Interviewer: The target is a putative Fis-like DNA-binding protein from Pseudomonadota, and the sequence may be one domain of it.
Target sequence: MTNKHPITECIETQLQGYLNDLKGTAPTDIYQMVLAVVEKPMLELVMQHAKQNQSLAAQYLGINRNTLHKKLVEHQLLK
Starting nanobody, numbered like the target straight along the chain: QVQLQESGGGLVQAGGSLRLSCAASERLLSIKRMGWFRQGPGKEREFAAAIPIFLGPTYYADSVKGRFTISRDNDKNTVYLQMNSLKPDDTAVYYCAAKRSASVAGILRPEGYDYWGQGTQVTVSS
Nothing here has been tested at the bench; structures and binding effects alike are a model's predictions. Take the mutant with alanine in place of Leu29, in the nanobody's CDR1. Does that substitution favour binding or disfavour it?

Designer: Neither, the model predicts, so the starting design remains the current lead. Leu29 rests against the target's Tyr18 and Asp21. Ala29 keeps both, adds Leu22 and gains a backbone hydrogen bond to Tyr18. Elsewhere, the binder's Tyr59 trades its hydrogen bond to His75 for one to Lys40. Perhaps a large side chain isn't essential at 29.

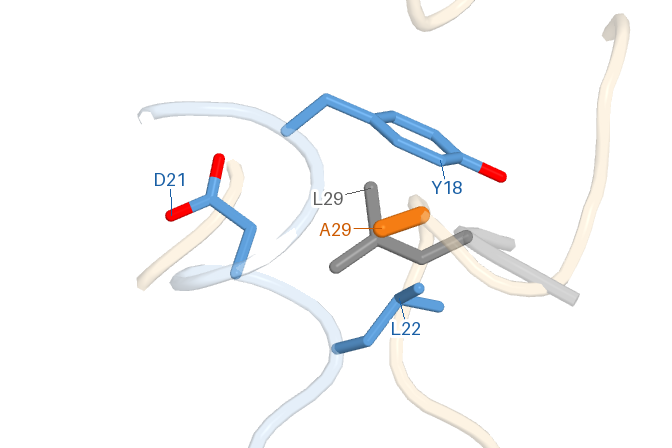
Alanine in place of Leu29, near the target's Tyr18, Asp21 and Leu22 (old side chain gray, new one orange, target residues blue). Each close-up shows one of several predicted models, with close polar atoms joined by dashes; a bond that most other predictions lack is treated as absent in the text.

Interviewer: Next, phenylalanine in place of Lys32, also in CDR1. Does this mutant bind the target less well than the current lead?

Designer: Yes, far less well, by prediction. The lead is kept. Lys32 hydrogen-bonds to Thr28 of the target, both side chain and backbone, and lies against Met33. The model can't place Phe32 reliably, so there are no new contacts to compare. A likely reason is that phenylalanine has no polar group with which to replace those hydrogen bonds.

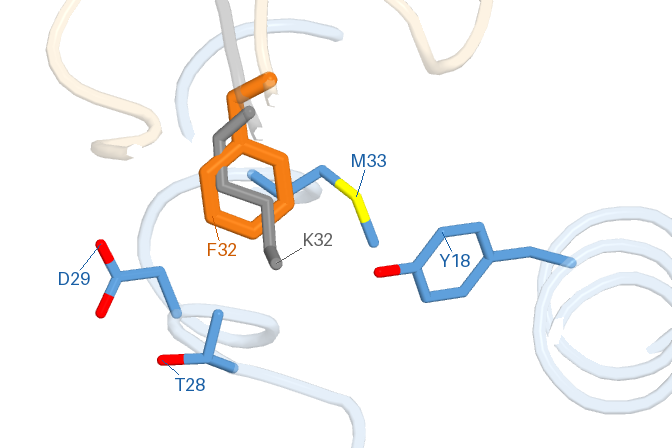
Phenylalanine in place of Lys32, near the target's Tyr18, Thr28, Asp29 and Met33.

Interviewer: With arginine in place of Ser101, in CDR3, is binding tightened or loosened?

Designer: Seemingly neither; the predicted change is negligible and the lead stands. Ser101 makes a hydrogen bond to the target's Asp29, and Arg101 makes a salt bridge to the same residue. Meanwhile Pro57 loses Lys40, and Tyr59 swaps His75 for a hydrogen bond to Lys40. The new charge pair may simply be offset by those losses.

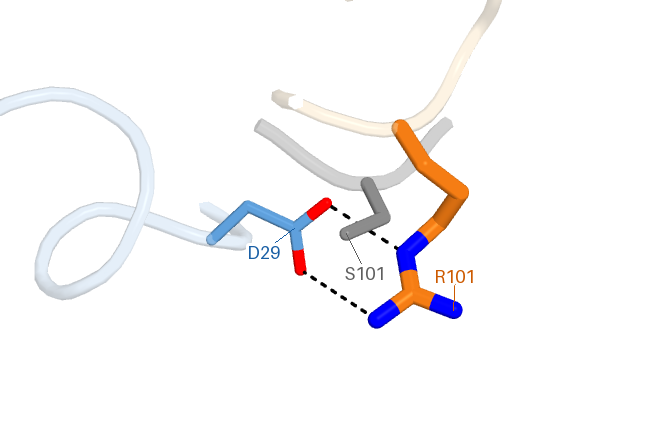
Arginine in place of Ser101, near the target's Asp29.

Interviewer: Up, down or flat: how does tyrosine in place of Ile107, further along CDR3, affect binding?

Designer: Down, the model expects, so this mutant is dropped. Ile107 only grazes the target's Glu74, whereas Tyr107 settles against Gln76. Again Pro57 loses Lys40 and Tyr59 loses His75. But the Ser101 mutant shows those same losses without a predicted penalty, so the contacts don't fully explain this one.

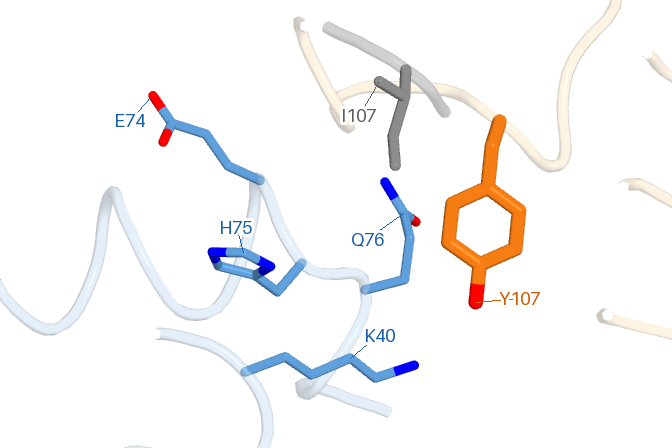
Tyrosine in place of Ile107, near the target's Lys40, Glu74, His75 and Gln76.

Interviewer: Suppose we introduce methionine in place of Pro52, in CDR2. What happens to binding?

Designer: It is predicted to increase, and this mutant becomes the current lead. Neither Pro52 nor Met52 touches the target steadily, so any benefit is indirect. Elsewhere the binder's Arg27 forms a salt bridge with the target's Asp21, and Ala105 meets Glu74. Against that, Tyr59 leaves Gln76 and Ala102 loses its backbone hydrogen bond to Asp29. Why the balance comes out favourable isn't clear from the contacts.

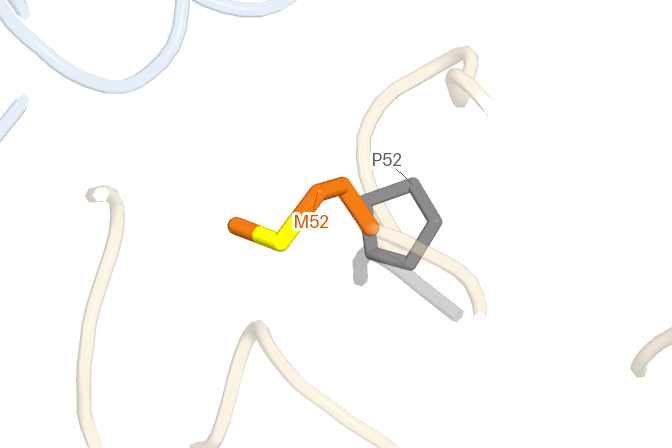
Methionine in place of Pro52, with no target residue close enough to be drawn.

Interviewer: Now add arginine in place of Ser103, in CDR3. Does it favour binding or disfavour it?

Designer: Favours it, according to the model, and it is carried forward with Met52. Ser103 hardly meets the target's Gln32, while Arg103 lies firmly against it, probably because the side chain is so much longer. Ala102 regains its backbone hydrogen bond to Asp29, and Val104 reaches Ala36.

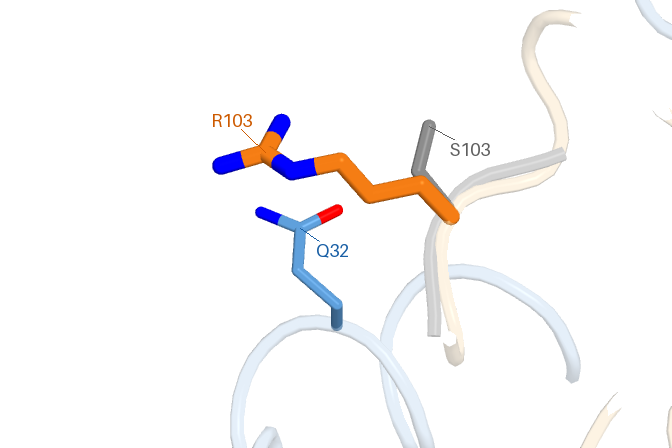
Arginine in place of Ser103, near the target's Gln32.

Interviewer: Does the mutant with isoleucine in place of Leu55, in CDR2, bind less well than the current lead?

Designer: No, better, by prediction, and Ile55 joins the lead. The residue touches the target's Gln14 and Val37 before and after. The one listed change is a loss, Phe54 letting go of Tyr18. The two side chains are equally greasy and differ only in branching, so a better fit is possible, but the contacts don't show it.

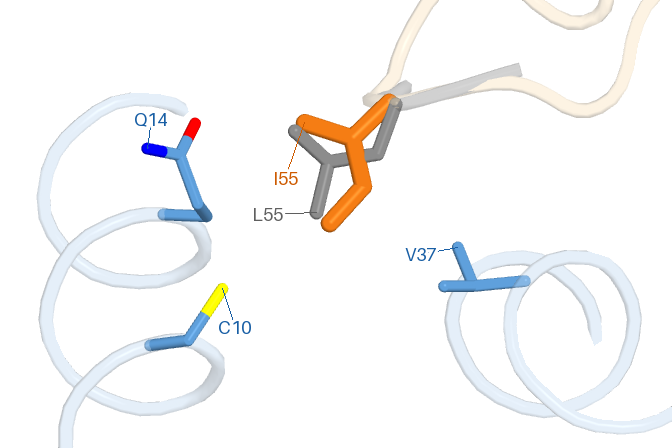
Isoleucine in place of Leu55, near the target's Cys10, Gln14 and Val37.

Interviewer: At the same position, phenylalanine in place of Ile55. Is binding tightened or loosened?

Designer: Loosened, and by a large margin in the prediction. The lead keeps Ile55. Phe55 still touches the target's Gln14 but loses Val37, while Phe54 returns to Tyr18. The aromatic ring may be too bulky for a spot that accepts leucine and isoleucine.

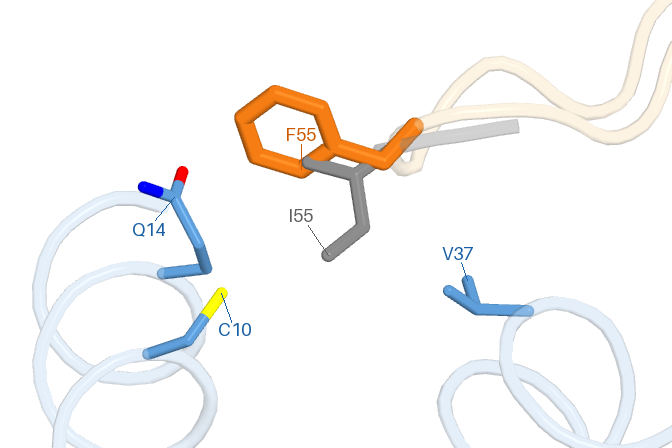
Phenylalanine in place of Ile55, near the target's Cys10, Gln14 and Val37.

Interviewer: Serine in place of Tyr59, at the end of CDR2: up, down or flat?

Designer: Down, the model says, and the lead is unchanged. Tyr59 lies against the target's Lys40 and His75 and hydrogen-bonds to His75. Ser59 loses all of that and just brushes Gln76. Ala102 also drops its backbone hydrogen bond to Asp29. Serine keeps a hydroxyl but is probably too small to cover the same surface.

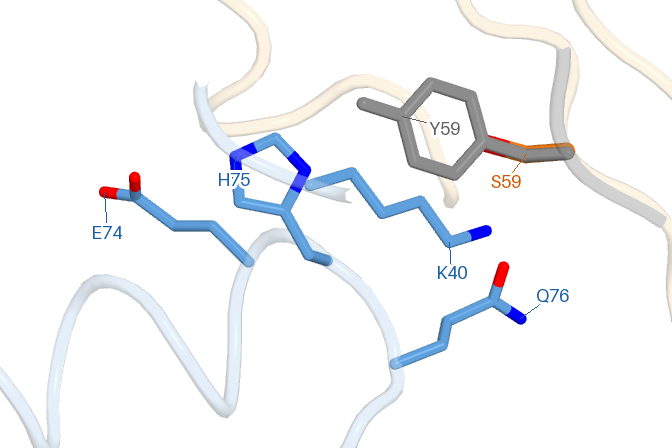
Serine in place of Tyr59, near the target's Lys40, Glu74, His75 and Gln76.

Interviewer: Suppose we introduce proline in place of Lys32. What happens to binding?

Designer: It drops sharply in the prediction, so Lys32 stays. In the current lead, Lys32 hydrogen-bonds to Tyr18 and Thr28 of the target and lies against Asp29 and Met33. Pro32 has only a glancing touch on Thr28, and Arg27 loses its salt bridge with Asp21. Like phenylalanine, proline has no side-chain group to make lysine's hydrogen bonds, which may be the common cause.

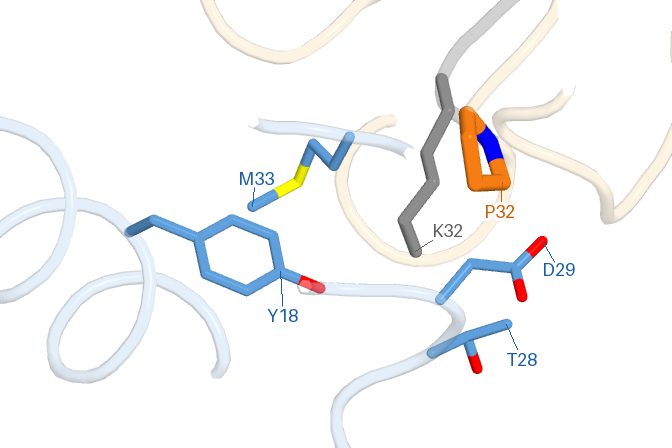
Proline in place of Lys32, near the target's Tyr18, Thr28, Asp29 and Met33.

Interviewer: Glycine in place of Ile55. Does it favour binding or disfavour it?

Designer: Disfavours it, strongly, by prediction; the lead holds. Gly55 gives up both Gln14 and Val37, as expected of a residue with no side chain to offer. Its neighbour Ile53 moves onto the target's Tyr18 and Met33, but Arg27's salt bridge with Asp21 weakens to a hydrogen bond to that residue's backbone, and Lys32 loses Tyr18 and Asp29.

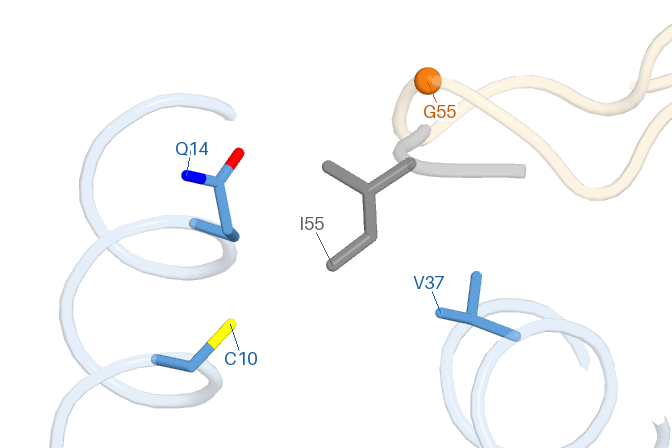
Glycine in place of Ile55, near the target's Cys10, Gln14 and Val37.

Interviewer: Does the mutant with asparagine in place of Ala102, in CDR3, bind less well than the current lead?

Designer: Yes, much less well, in the model's estimate, and Ala102 is retained. Ala102 has a backbone hydrogen bond to the target's Asp29 and touches Asp29, Gln32 and Met33. Asn102 loses that bond and Gln32, though its side chain hydrogen-bonds to the backbone of Thr28. Arg103 gains a salt bridge with Asp29, yet Lys32 loses several contacts. The larger side chain may disturb a closely packed spot.

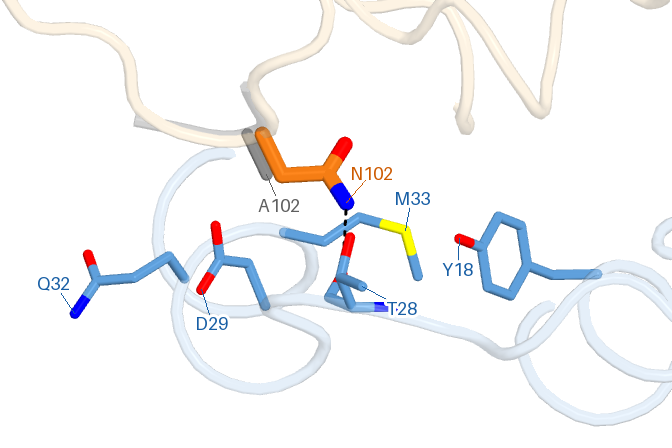
Asparagine in place of Ala102, near the target's Tyr18, Thr28, Asp29, Gln32 and Met33.

Interviewer: With aspartate in place of Pro57, in CDR2, is binding tightened or loosened?

Designer: Loosened, and heavily, by prediction. The lead keeps Pro57, which sits against the target's Ala36 and Lys40. An acid near Lys40 sounds attractive on charge alone, but the model offers no dependable placement for Asp57, so the contacts can't say why it fails to help.

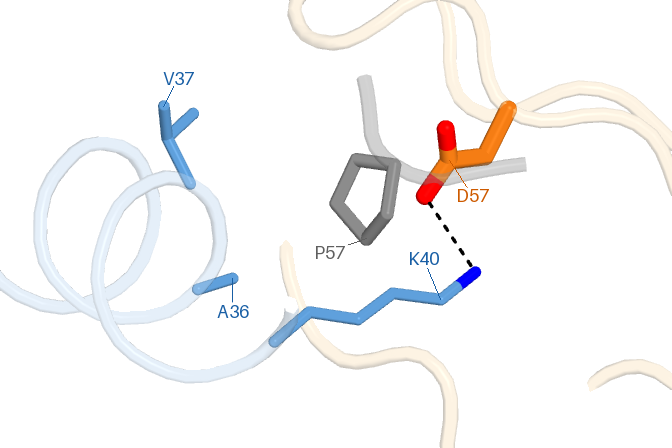
Aspartate in place of Pro57, near the target's Ala36, Val37 and Lys40.

Interviewer: Up, down or flat: leucine in place of Tyr59?

Designer: Far down, the model predicts, and Tyr59 remains. Leu59, like Ser59, loses Lys40 and His75 and only skims Gln76. Arg103 picks up a salt bridge with the target's Glu74, but Lys32 loses Tyr18 and Asp29. Leucine has bulk without a hydroxyl, serine a hydroxyl without bulk; tyrosine's combination of the two may be what counts.

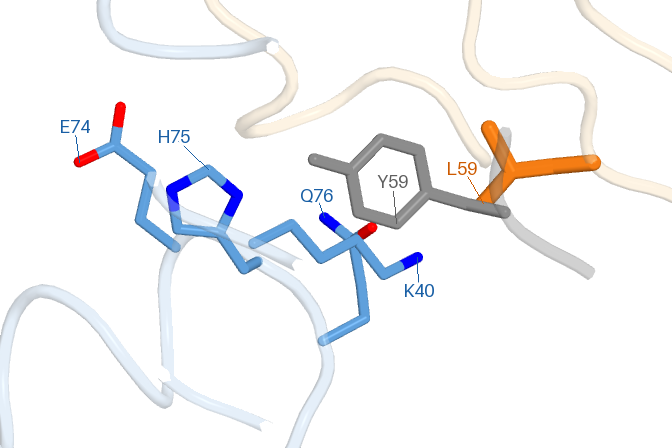
Leucine in place of Tyr59, near the target's Lys40, Glu74, His75 and Gln76.

Interviewer: Suppose we introduce lysine in place of Leu29. What happens to binding?

Designer: It decreases, by prediction, so the lead is untouched. Lys29 keeps Tyr18 and Asp21 and adds a salt bridge with Asp21. However, Arg27 gives up its own salt bridge there, and Lys32 loses hydrogen bonds to Tyr18 and the backbone of Thr28. Two positive side chains probably compete for one acid, so little charge pairing is gained.

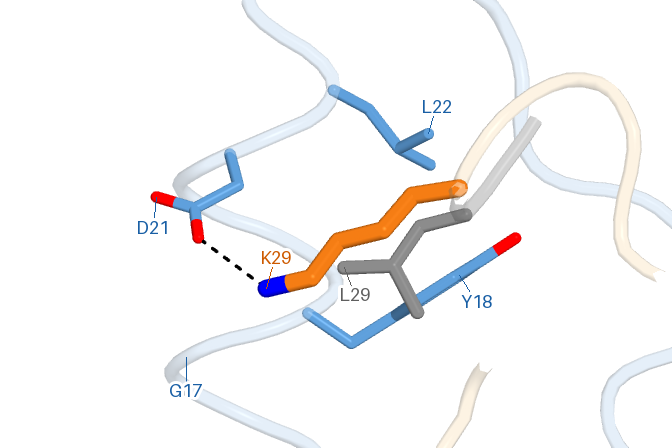
Lysine in place of Leu29, near the target's Gly17, Tyr18, Asp21 and Leu22.

Interviewer: Leucine in place of Thr58, in CDR2. Does it favour binding or disfavour it?

Designer: Neither, it seems from the prediction, and the lead is left as it was. Residue 58 meets the target through a backbone hydrogen bond to Lys40, which both versions make. That would explain why the side chain matters little.

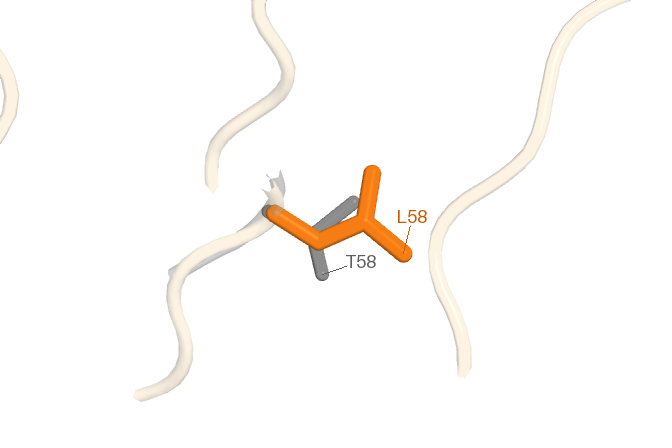
Leucine in place of Thr58, with no target residue close enough to be drawn.

Interviewer: Does the mutant with isoleucine in place of Leu29 bind less well than the current lead?

Designer: No, about equally well, by prediction, so there is no replacement. Ile29 keeps Tyr18 and Asp21 and adds the target's Leu22. Arg27 exchanges its salt bridge with Asp21 for hydrogen bonds to the backbone of Asp21 and Leu22. Position 29 apparently tolerates uncharged, greasy side chains of different sizes.

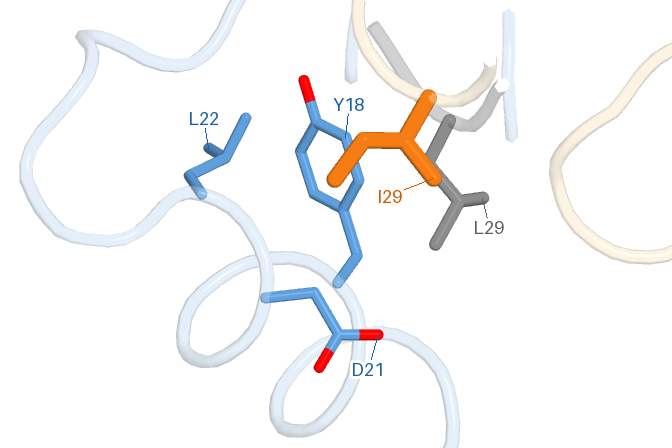
Isoleucine in place of Leu29, near the target's Tyr18, Asp21 and Leu22.

Interviewer: With valine in place of Ala102, is binding tightened or loosened?

Designer: Loosened, by a wide margin in the prediction, so Ala102 stays. Val102 still touches Asp29, Gln32 and Met33 but loses the backbone hydrogen bond to Asp29. Lys32 also leaves Asp29 and Met33, and Val104 leaves Ala36. Valine and asparagine are both larger than alanine, so size is the likely shared problem.

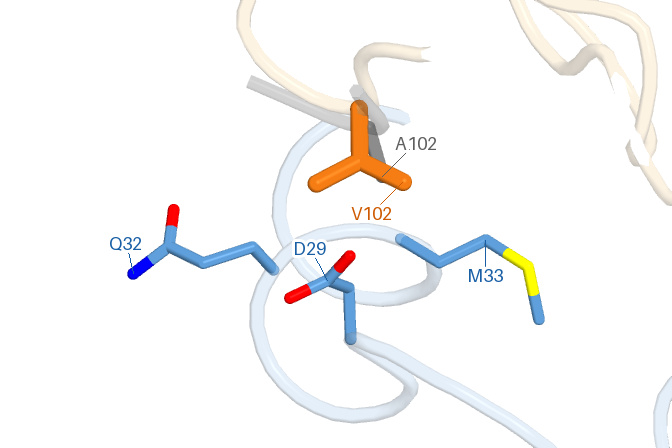
Valine in place of Ala102, near the target's Asp29, Gln32 and Met33.

Interviewer: Which design ends up best, then?

Designer: The one carrying methionine in place of Pro52, arginine in place of Ser103 and isoleucine in place of Leu55. It is predicted to bind far better than the starting nanobody, though the modelled interface earns only moderate confidence.
Final design: QVQLQESGGGLVQAGGSLRLSCAASERLLSIKRMGWFRQGPGKEREFAAAIMIFIGPTYYADSVKGRFTISRDNDKNTVYLQMNSLKPDDTAVYYCAAKRSARVAGILRPEGYDYWGQGTQVTVSS

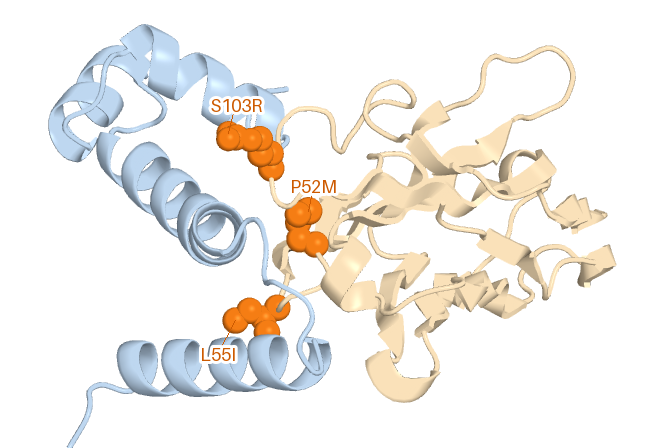
The whole final complex, with the target pale blue, the binder pale orange, and the side chains that differ from the start shown as orange spheres.

Interviewer: What does this target want from a binder?

Designer: The predictions favour keeping Lys32, whose hydrogen bonds to Tyr18 and Thr28 neither phenylalanine nor proline can supply. They favour tyrosine at 59, against Lys40 and His75, over both serine and leucine. Position 55 wants a mid-sized greasy side chain facing Gln14 and Val37: isoleucine ahead of leucine, with phenylalanine and glycine both costly. Position 102 wants to stay small, beside Asp29, Gln32 and Met33.

Position 29 accepts leucine, isoleucine or alanine, but a lysine there is best avoided while Arg27 already serves Asp21. Pro57 is best left alone, at least as against aspartate, and Ile107 as against tyrosine. Positions 58 and 101 look tolerant, on one substitution each. Arginine at 103 is favoured, plausibly for its reach to Gln32. Methionine at 52 is favoured too, but without touching the target, so its reason stays open. The broader lesson is that a new salt bridge or hydrogen bond isn't a gain in itself: the mutants at 29, 101 and 102 all show one arriving while other contacts leave.